# Interface edits in a minibinder designed against UDP-N-acetylmuramate–alanine ligase

The starting design is a helical minibinder of 68 residues, modelled across a β-sheet and the neighboring loops and helix of UDP-N-acetylmuramate–alanine ligase from Pseudomonadota.

Target sequence: IEEEIREYLALFHGDTQPGILRRLRETALDWMGQLTQFNPYLTGAVLNGTAGVHSDIHLQVFCDNPKEVAIHLLNAGIQYDVSETRHFAGRGAVETLSFIVRDGDGNAVGLHVALYDTNDLRGAVRADARGRQARANAASVRALLDVG

Starting binder sequence: GERYRYRFRNEIAREMFRVKLEAFLRAHGINLDADAIVDGLSDEEIEAAHEGLLEDNFSYPEFLARFV

The predicted pose of the binder on its target:
Amino acid sequence: IEEEIREYLALFHGDTQPGILRRLRETALDWMGQLTQFNPYLTGAVLNGTAGVHSDIHLQVFCDNPKEVAIHLLNAGIQYDVSETRHFAGRGAVETLSFIVRDGDGNAVGLHVALYDTNDLRGAVRADARGRQARANAASVRALLDVG
Amino acid sequence: GERYRYRFRNEIAREMFRVKLEAFLRAHGINLDADAIVDGLSDEEIEAAHEGLLEDNFSYPEFLARFV
């Protein structure tokens, strides 16, 4: 019985159905539009295509005054959690704001916004040795959605 | 300050996890009580789950195995 439950649930974690990934990317893009003044980038499983039905959306913002991001959320009536997460370059911790959003089907999706300063941006957009980017701006996310 | 922010964080993180767990159970037809599970978790357990979600390192199947 327990084995059957684990096997059933594992199927959903490994399922990257195109429709699920598309909805998550659309939700991410919508929120990147709402946060455009903070230079938002998409990262994580939703970017790299490994996201499943209940994957969270991970955004990074790059701005000089991260308190303005929190104020933006408060003005929108959004209750958020604050945590510390690892800097992408391994240098200490950054604050991350976490809250629930709704996708196009009304499903609850976790959204995490890591708050970087503008000085972090140069390292963030550097491609790896294979020319791949660890994060994508809104134009790049739109391009992924257009390819299908 | 920090102590106040920490306490506020745990309350919101618990509610976020409740909403997500409830959605997962419903989507997969799993007959477990999300409220009972979440209300029974310590603040430390909620913090650990939230950190897992923040790092893309949380497994609902592994978590739920503790309750079957």
């Amino acid at each position: 019985i327990e084995e059957e439950i684990r096997e059933y649930l594992a199927l959903f974690h490994g399922d990257t159905q195109p429709g699920i990934l598309r909805r998550l990317r659309e939700t991410a893009l919508d929120w990147m539009g709402q946060l455009t003044q903070f230079n938002p980038y998409l990262t994580g499983a939703v970017l790299n295509g490994t996201a499943g039905v209940h994957s969270d959306i991970h955004l990074q913002v790059f701005c000089d005054n991260p308190k303005e991001v929190a104020i933006h959320l408060l003005n929108a009536g959004i209750q958020y959690d604050v945590s510390e997460t690892r800097h992408f370059a391994g240098r200490g911790a950054v604050e991350t704001l976490s809250f629930i959003v709704r996708d196009g089907d009304g499903n609850a999706v976790g959204l995490h916004v890591a708050l970087y300063d503008t000085n972090d941006l140069r390292g963030a957009v550097r491609a790896d040795a294979r020319g791949r980017q660890a994060r994508a701006n809104a134009a790049s996310v739109r391009a992924l959605l257009d390819v299908g | 300050g920090e102590r106040y922010r920490y306490r506020f964080r745990n309350e919101i993180a618990r509610e976020m996890f409740r909403v997500k767990l409830e959605a997962f159970l419903r989507a997969h037809g799993i007959n477990l009580d999300a409220d009972a599970i979440v209300d029974g978790l310590s603040d430390e357990e909620i913090e650990a789950a939230h950190e897992g979600l923040l790092e893309d390192n949380f497994s609902y199947p592994e978590f739920l195995a503790r309750f079957v």

Binder helix 1 runs from the target's sheet past its His54 loop to its N-terminal helix, which binder helix 4 also meets. Binder helix 3 and the following loop lie against target His58, Asp81 and Thr85. All structures and outcomes here come from computation, and none reflects a measured affinity.

Each design is compared with the parent sequence, the best obtained up to that point. Residues belong to the binder unless assigned to the target.

## 1. p.Phe24Tyr and p.Tyr60Phe

Phe24 in helix 1 rests against target Leu9 and His54, while Tyr60 in helix 4 grazes that histidine. The calculation strongly disfavors the pair. No reliable pose emerges, so the effects of adding one hydroxyl and removing the other cannot be traced.

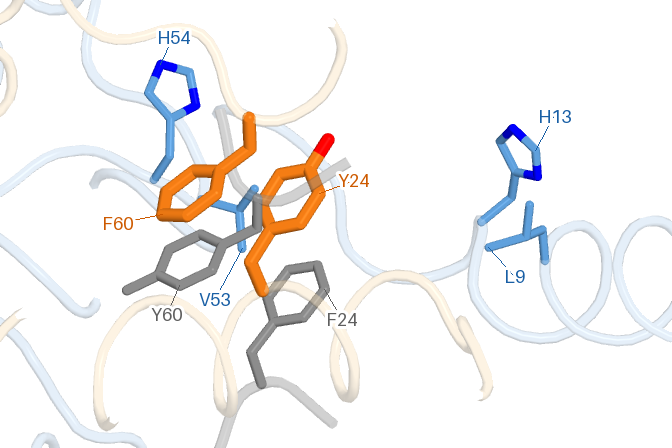
Edits p.Phe24Tyr and p.Tyr60Phe near target Leu9 and His54, with old side chains gray, new ones orange and target residues blue. Each close-up shows one of several predicted models, with close polar atoms joined by dashes; some don't hold up in repeat predictions, and the text doesn't count them.

## 2. p.Arg9Met and p.Asp56Ser

Arg9 in helix 1 hydrogen-bonds to the target Val82 backbone; loop residue Asp56 bonds to target His58 and the target Ala45 backbone. The predicted loss is large, and the binder's placement becomes uncertain. Methionine lacks arginine's donors and serine lacks aspartate's charge, so either could remove a polar anchor.

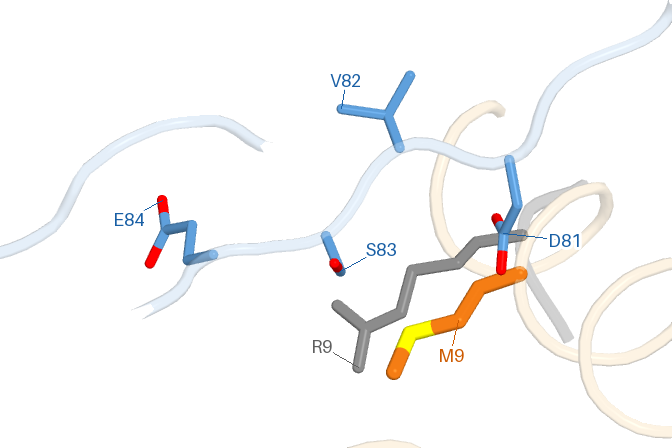
Edit p.Arg9Met beside target Asp81 through Glu84.

## 3. p.Ile12Val

Ile12 in helix 1 lies against target Tyr80 and Asp81. The prediction is essentially unchanged, and the edit is not retained. Valine keeps these contacts and touches target Gln79, suggesting that isoleucine's extra carbon is dispensable.

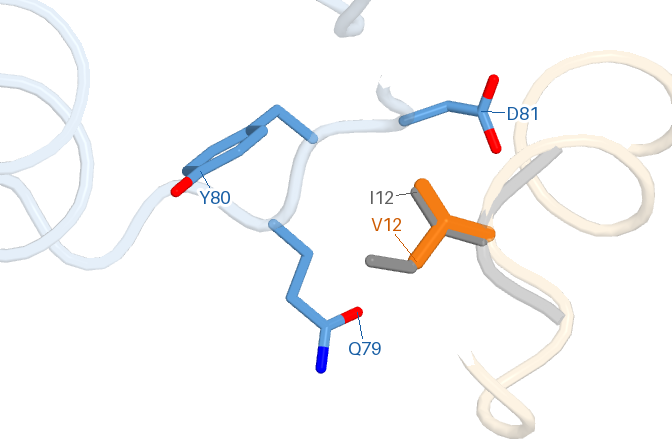
Edit p.Ile12Val with target Gln79, Tyr80 and Asp81.

## 4. p.Leu54Arg and p.Ala65Val

Leu54 in helix 3 contacts target Thr85, Thr96 and His112; Ala65 in helix 4 skims target Arg6. This design is disfavored. Arg54 leaves target Thr96, forming a salt bridge to target Asp81 and a hydrogen bond to target Ser83, while Val65 meets target Glu2. The added polar contacts may not repay the cost of partly burying a charge.

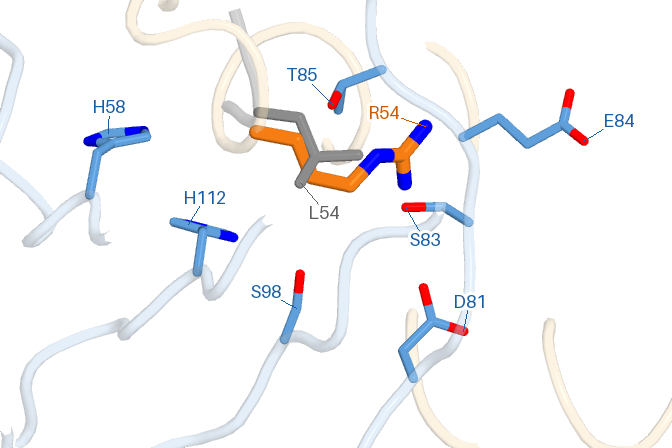
Edit p.Leu54Arg among target Asp81, Ser83, Thr85 and His112.

## 5. p.Ile30Met and p.His50Tyr

Loop residue Ile30 touches target Leu9, and His50 in helix 3 hydrogen-bonds to target Asp81. A large predicted loss follows, with no dependable model of the complex. Tyrosine might crowd the sheet, although the methionine could also contribute.

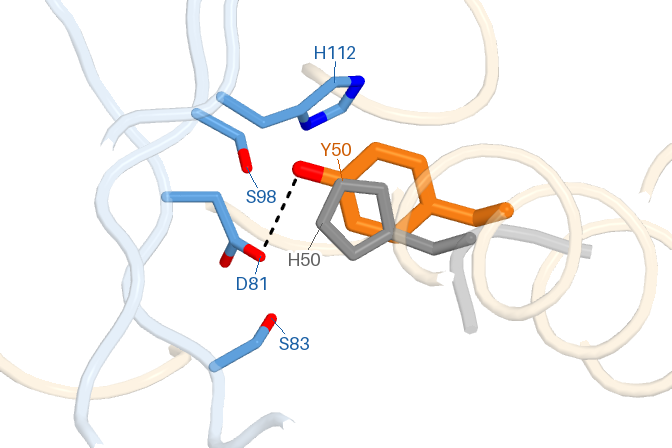
Edit p.His50Tyr near target Asp81, Ser83, Ser98 and His112.

## 6. p.Leu53Lys

Leu53 in helix 3 hydrogen-bonds through its backbone to target His58. Lysine is disfavored by the calculation in this parent sequence. The pose is unresolved, leaving no contacts to explain the result.

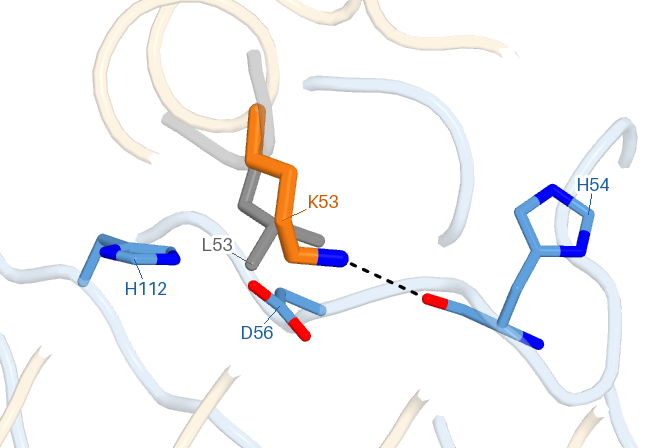
Edit p.Leu53Lys beside target His54, Asp56 and His112.

## 7. p.Met16Phe and p.Lys20Tyr

In helix 1, Met16 covers target Ser98, Phe99 and Ile100. Lys20 forms a salt bridge to target Asp56, bonds to the target His54 backbone and touches target Ile100. The pair is strongly disfavored, and the binder cannot be placed reliably. Rigid rings may fit poorly where flexible chains follow the target surface.

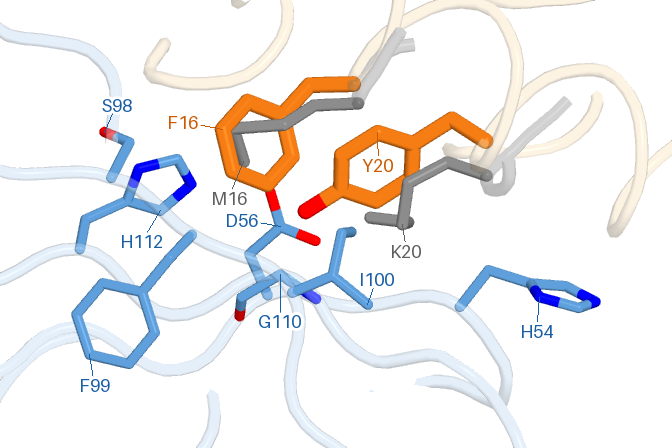
Edits p.Met16Phe and p.Lys20Tyr, overlaid on the parent pose, with target His54, Asp56, Ser98 and Ile100.

## 8. p.Ala27Val

Ala27 in helix 1 only brushes target His54. The outcome is neutral, so the parent sequence stands. Val27 grazes target Asn107 and Tyr60 settles against target His54; position 27 appears peripheral.

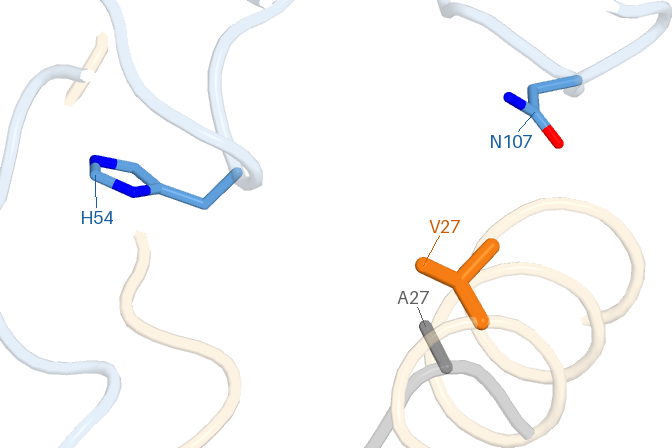
Edit p.Ala27Val with target His54 and Asn107.

## 9. p.Ile12His and p.His28Phe

Ile12 contacts target Tyr80 and Asp81, while His28, farther along helix 1, engages target Tyr8, Leu9 and Phe12. The calculation finds little difference, and neither edit is kept. His12 adds a backbone hydrogen bond to target Asp81, and Phe28 lies against target Tyr8, Phe12 and Val53. Losses elsewhere, including the His50 bond to target Asp81, may offset the additions.

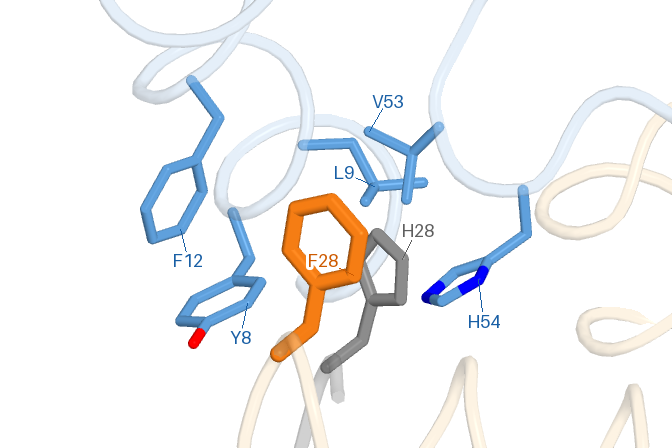
Edit p.His28Phe among target Tyr8, Leu9, Phe12 and Val53.

## 10. p.Phe24Leu and p.Phe58Asp

Phe24 spans target Leu9 and His54, whereas loop residue Phe58 has no persistent target partner. The result is a predicted loss. Leu24 retains only the histidine contact, Asp58 stays unengaged, and the binder shifts, separating His28 from target Phe12. Reduced packing against the target's N-terminal helix is a plausible cause.

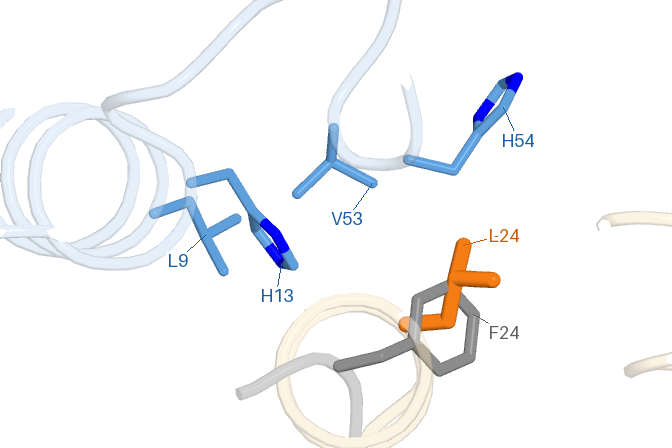
Edit p.Phe24Leu near target Leu9, His13 and His54.

## 11. p.Met16Asn and p.Asp56Gln

Met16 sits on the target strand from Ser98 to Ile100, and Asp56 hydrogen-bonds to target Ala45 and His58. The calculation strongly disfavors this design and yields no trustworthy pose. Lost hydrophobic packing, a lost carboxylate, or both could be responsible.

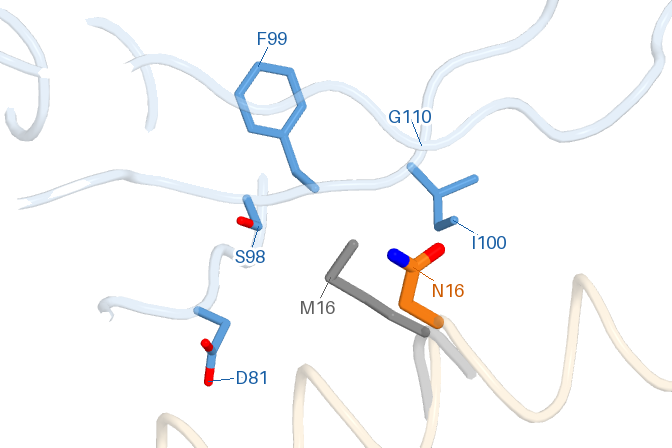
Edit p.Met16Asn, overlaid on the parent pose, with target Ser98, Phe99 and Ile100.

## 12. p.Glu47Arg

Glu47 in helix 3 makes no lasting contact with the target. The edit is favored and enters the parent sequence. Arg47 forms a salt bridge to target Asp81 and a hydrogen bond to target Ser83. His28 and Tyr60 gain contact with target His54, while Ile30 leaves target Leu9. Replacing a negative charge with a long, positive side chain near a target carboxylate probably explains the gain.

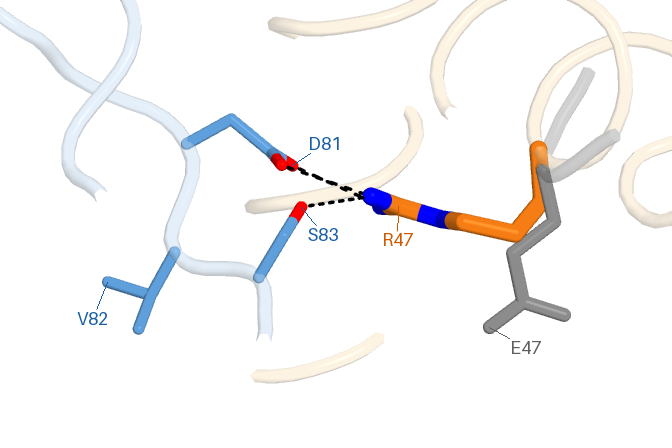
Edit p.Glu47Arg beside target Asp81, Val82 and Ser83.

## 13. p.Ile12Val and p.Leu54Val

Ile12 now touches target Gln79 through Asp81, and Leu54 rests on target Thr85, Thr96 and His112. The pair gives a predicted gain and is carried forward. Val12 keeps the same partners; Val54 contacts target Thr96 and bonds through its backbone to target His58. Arg47 loses its bond to target Ser83. Since p.Ile12Val alone is neutral in design 3, better seating of the smaller Val54 is plausible, though the parent sequences differ.

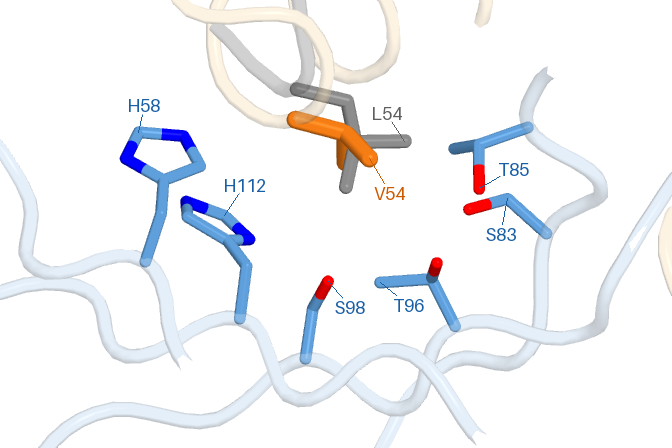
Edit p.Leu54Val with target His58, Thr85, Thr96 and His112.

## 14. p.Glu51Gln and p.Leu53Lys

In helix 3, Glu51 lacks a regular target partner, and the Leu53 backbone bonds to target His58. The calculation favors this design, which becomes the parent sequence. Gln51 hydrogen-bonds to the target Glu84 backbone. Lys53 keeps the backbone bond and takes over from Lys20 both the salt bridge to target Asp56 and the bond to the target His54 backbone.

Because p.Leu53Lys is disfavored in design 6, its value appears to depend on the surrounding edits; alternatively, Gln51 supplies the gain.

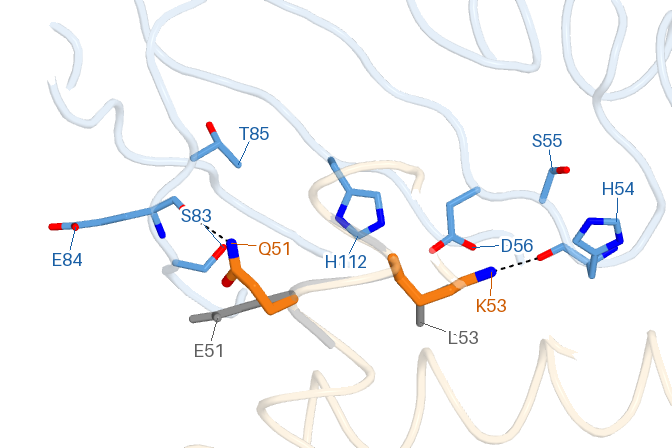
Edits p.Glu51Gln and p.Leu53Lys near target His54, Asp56 and Glu84.

## 15. p.Glu15Asp

Glu15 in helix 1 lies against target Ile100. Shortening it brings a predicted loss. Asp15 makes no sustained contact, and Lys20 trades backbone partners, from target Val53 and Ser55 to target Ala108. With charge conserved, glutamate's extra methylene probably matters for reach and packing.

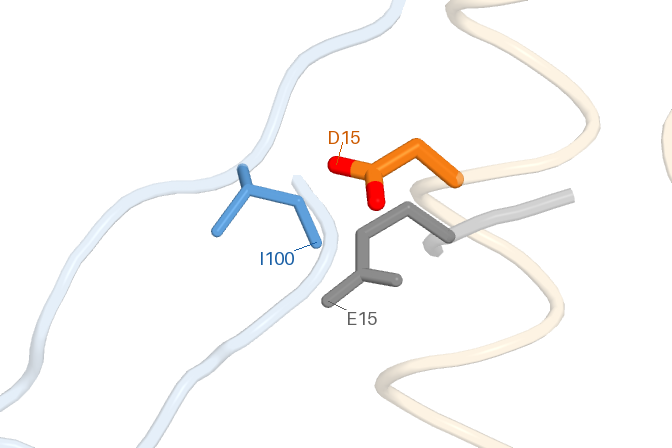
Edit p.Glu15Asp beside target Ile100.

## 16. p.Gln51Phe and p.Asp56Gln

Gln51 and Asp56 hydrogen-bond to the target backbone at Glu84 and Ala45, respectively. The predicted loss is large. Phe51 touches target Thr85 and Gln56 stays against target His58, but both bonds disappear. New contacts, including a Glu55 bond to the target Arg86 backbone, apparently cannot compensate.

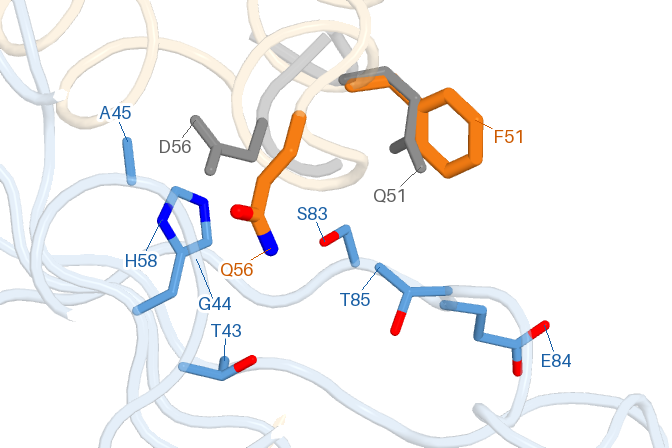
Edits p.Gln51Phe and p.Asp56Gln with target Ala45, His58, Glu84 and Thr85.

## 17. p.Ile30Leu and p.Arg47Lys

Ile30 has no stable target contact in this parent sequence, while Arg47 pairs with target Asp81. These edits are strongly disfavored. Leu30 scarcely reaches target Ile5, and Lys47 does not maintain the salt bridge. Arginine's longer reach and branched head group may be needed, although the edit is not tested alone.

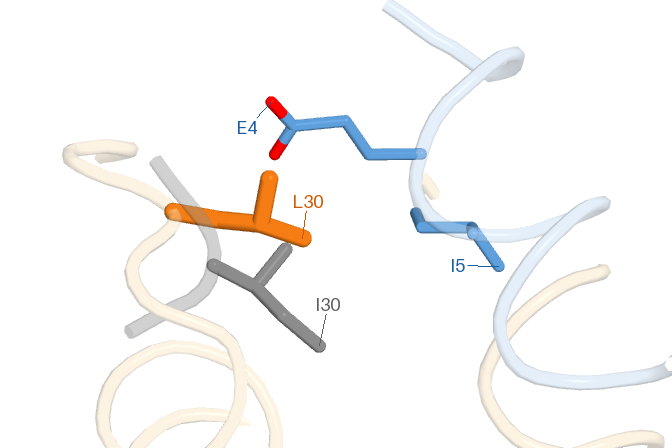
Edit p.Ile30Leu near target Glu4 and Ile5, with the parent binder overlaid on the new pose.

## 18. p.Ala13Phe and p.Lys20Leu

Ala13 in helix 1 lightly touches target Asp81, and Lys20 bonds to the target backbone at Val53 and Ser55. The calculation returns a large loss. Phe13 lies on target Asp81, Leu20 meets target Ala108 through Gly110, and the binder shifts, separating Glu15 from target Ile100. Bulk at position 13 may displace the helix, and leucine cannot replace lysine's hydrogen bonds.

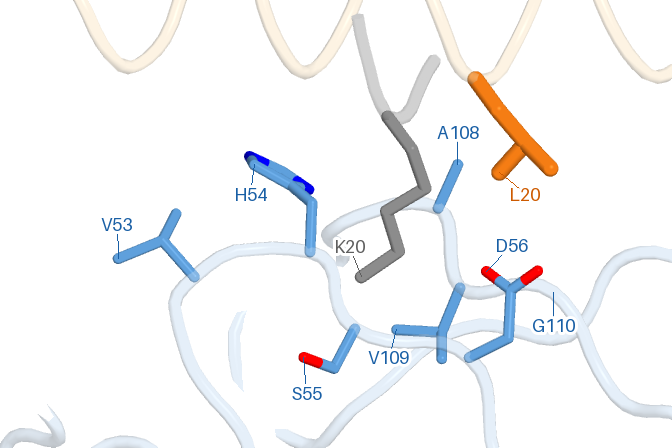
Edit p.Lys20Leu among target Val53, Ser55, Ala108 and Val109.

## 19. p.Glu15Asn and p.Ala23Gly

In helix 1, Glu15 contacts target Ile100 and Ala23 just reaches target Val53. The design is disfavored. Neither new residue holds a target contact, and Met16 and Val19 part from target Gly110 and Ala108, respectively. Asparagine, like aspartate, seems too short at position 15, and glycine may also loosen the helix.

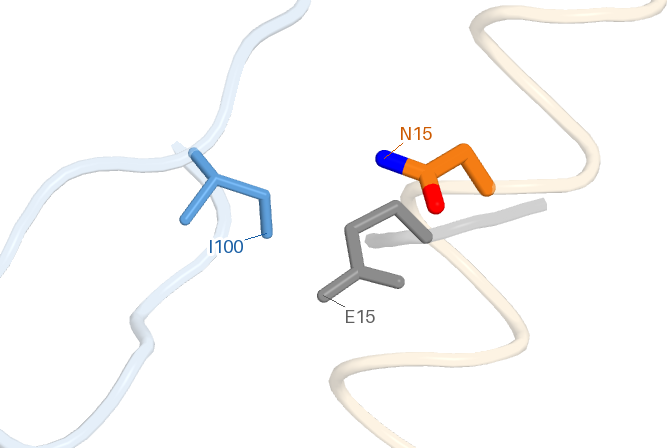
Edit p.Glu15Asn beside target Ile100.

## Final design and target preferences

Design 14 is the best overall, with a large predicted gain over the start. It carries p.Ile12Val, p.Glu47Arg, p.Glu51Gln, p.Leu53Lys and p.Leu54Val.

Final binder sequence: GERYRYRFRNEVAREMFRVKLEAFLRAHGINLDADAIVDGLSDEEIRAAHQGKVEDNFSYPEFLARFV

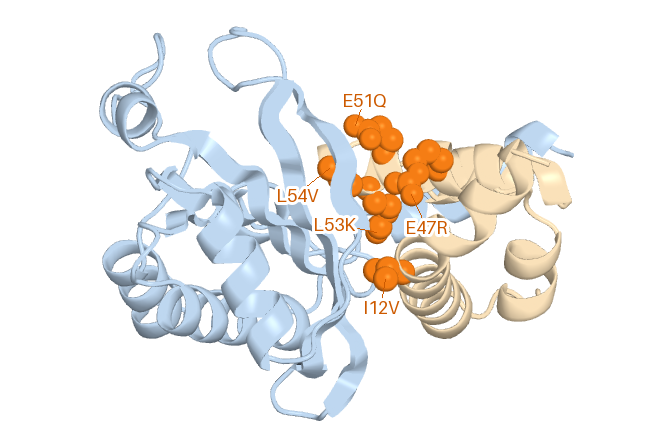
The final complex, with the target pale blue, the binder pale orange and side chains that differ from the start as orange spheres.

The predictions favor a helix 3 that complements the target's acidic side chains and exposed backbone. Arg47 opposite target Asp81 is the only gain isolated by a single edit. Gln51 at the target Glu84 backbone, Lys53 at target Asp56 and compact Val54 over target Thr96 are favored within pairs of edits. In the following loop, binder Asp56 bonds to the target Ala45 backbone, and every design replacing it is strongly disfavored, though always alongside another edit.

Along helix 1, the predictions favor flexible, hydrophobic Met16 on the sheet, Glu15 long enough to reach target Ile100, Lys20 donating hydrogen bonds to the target loop, and aromatic Phe24 against target His54. Positions 12, 27 and 28 tolerate the substitutions tried. The calculations, mostly on paired edits, argue against shortening position 15, placing lysine at 47 or arginine at 54, and introducing bulky rings at 13, 16, 20 or 51 or tyrosine at 50.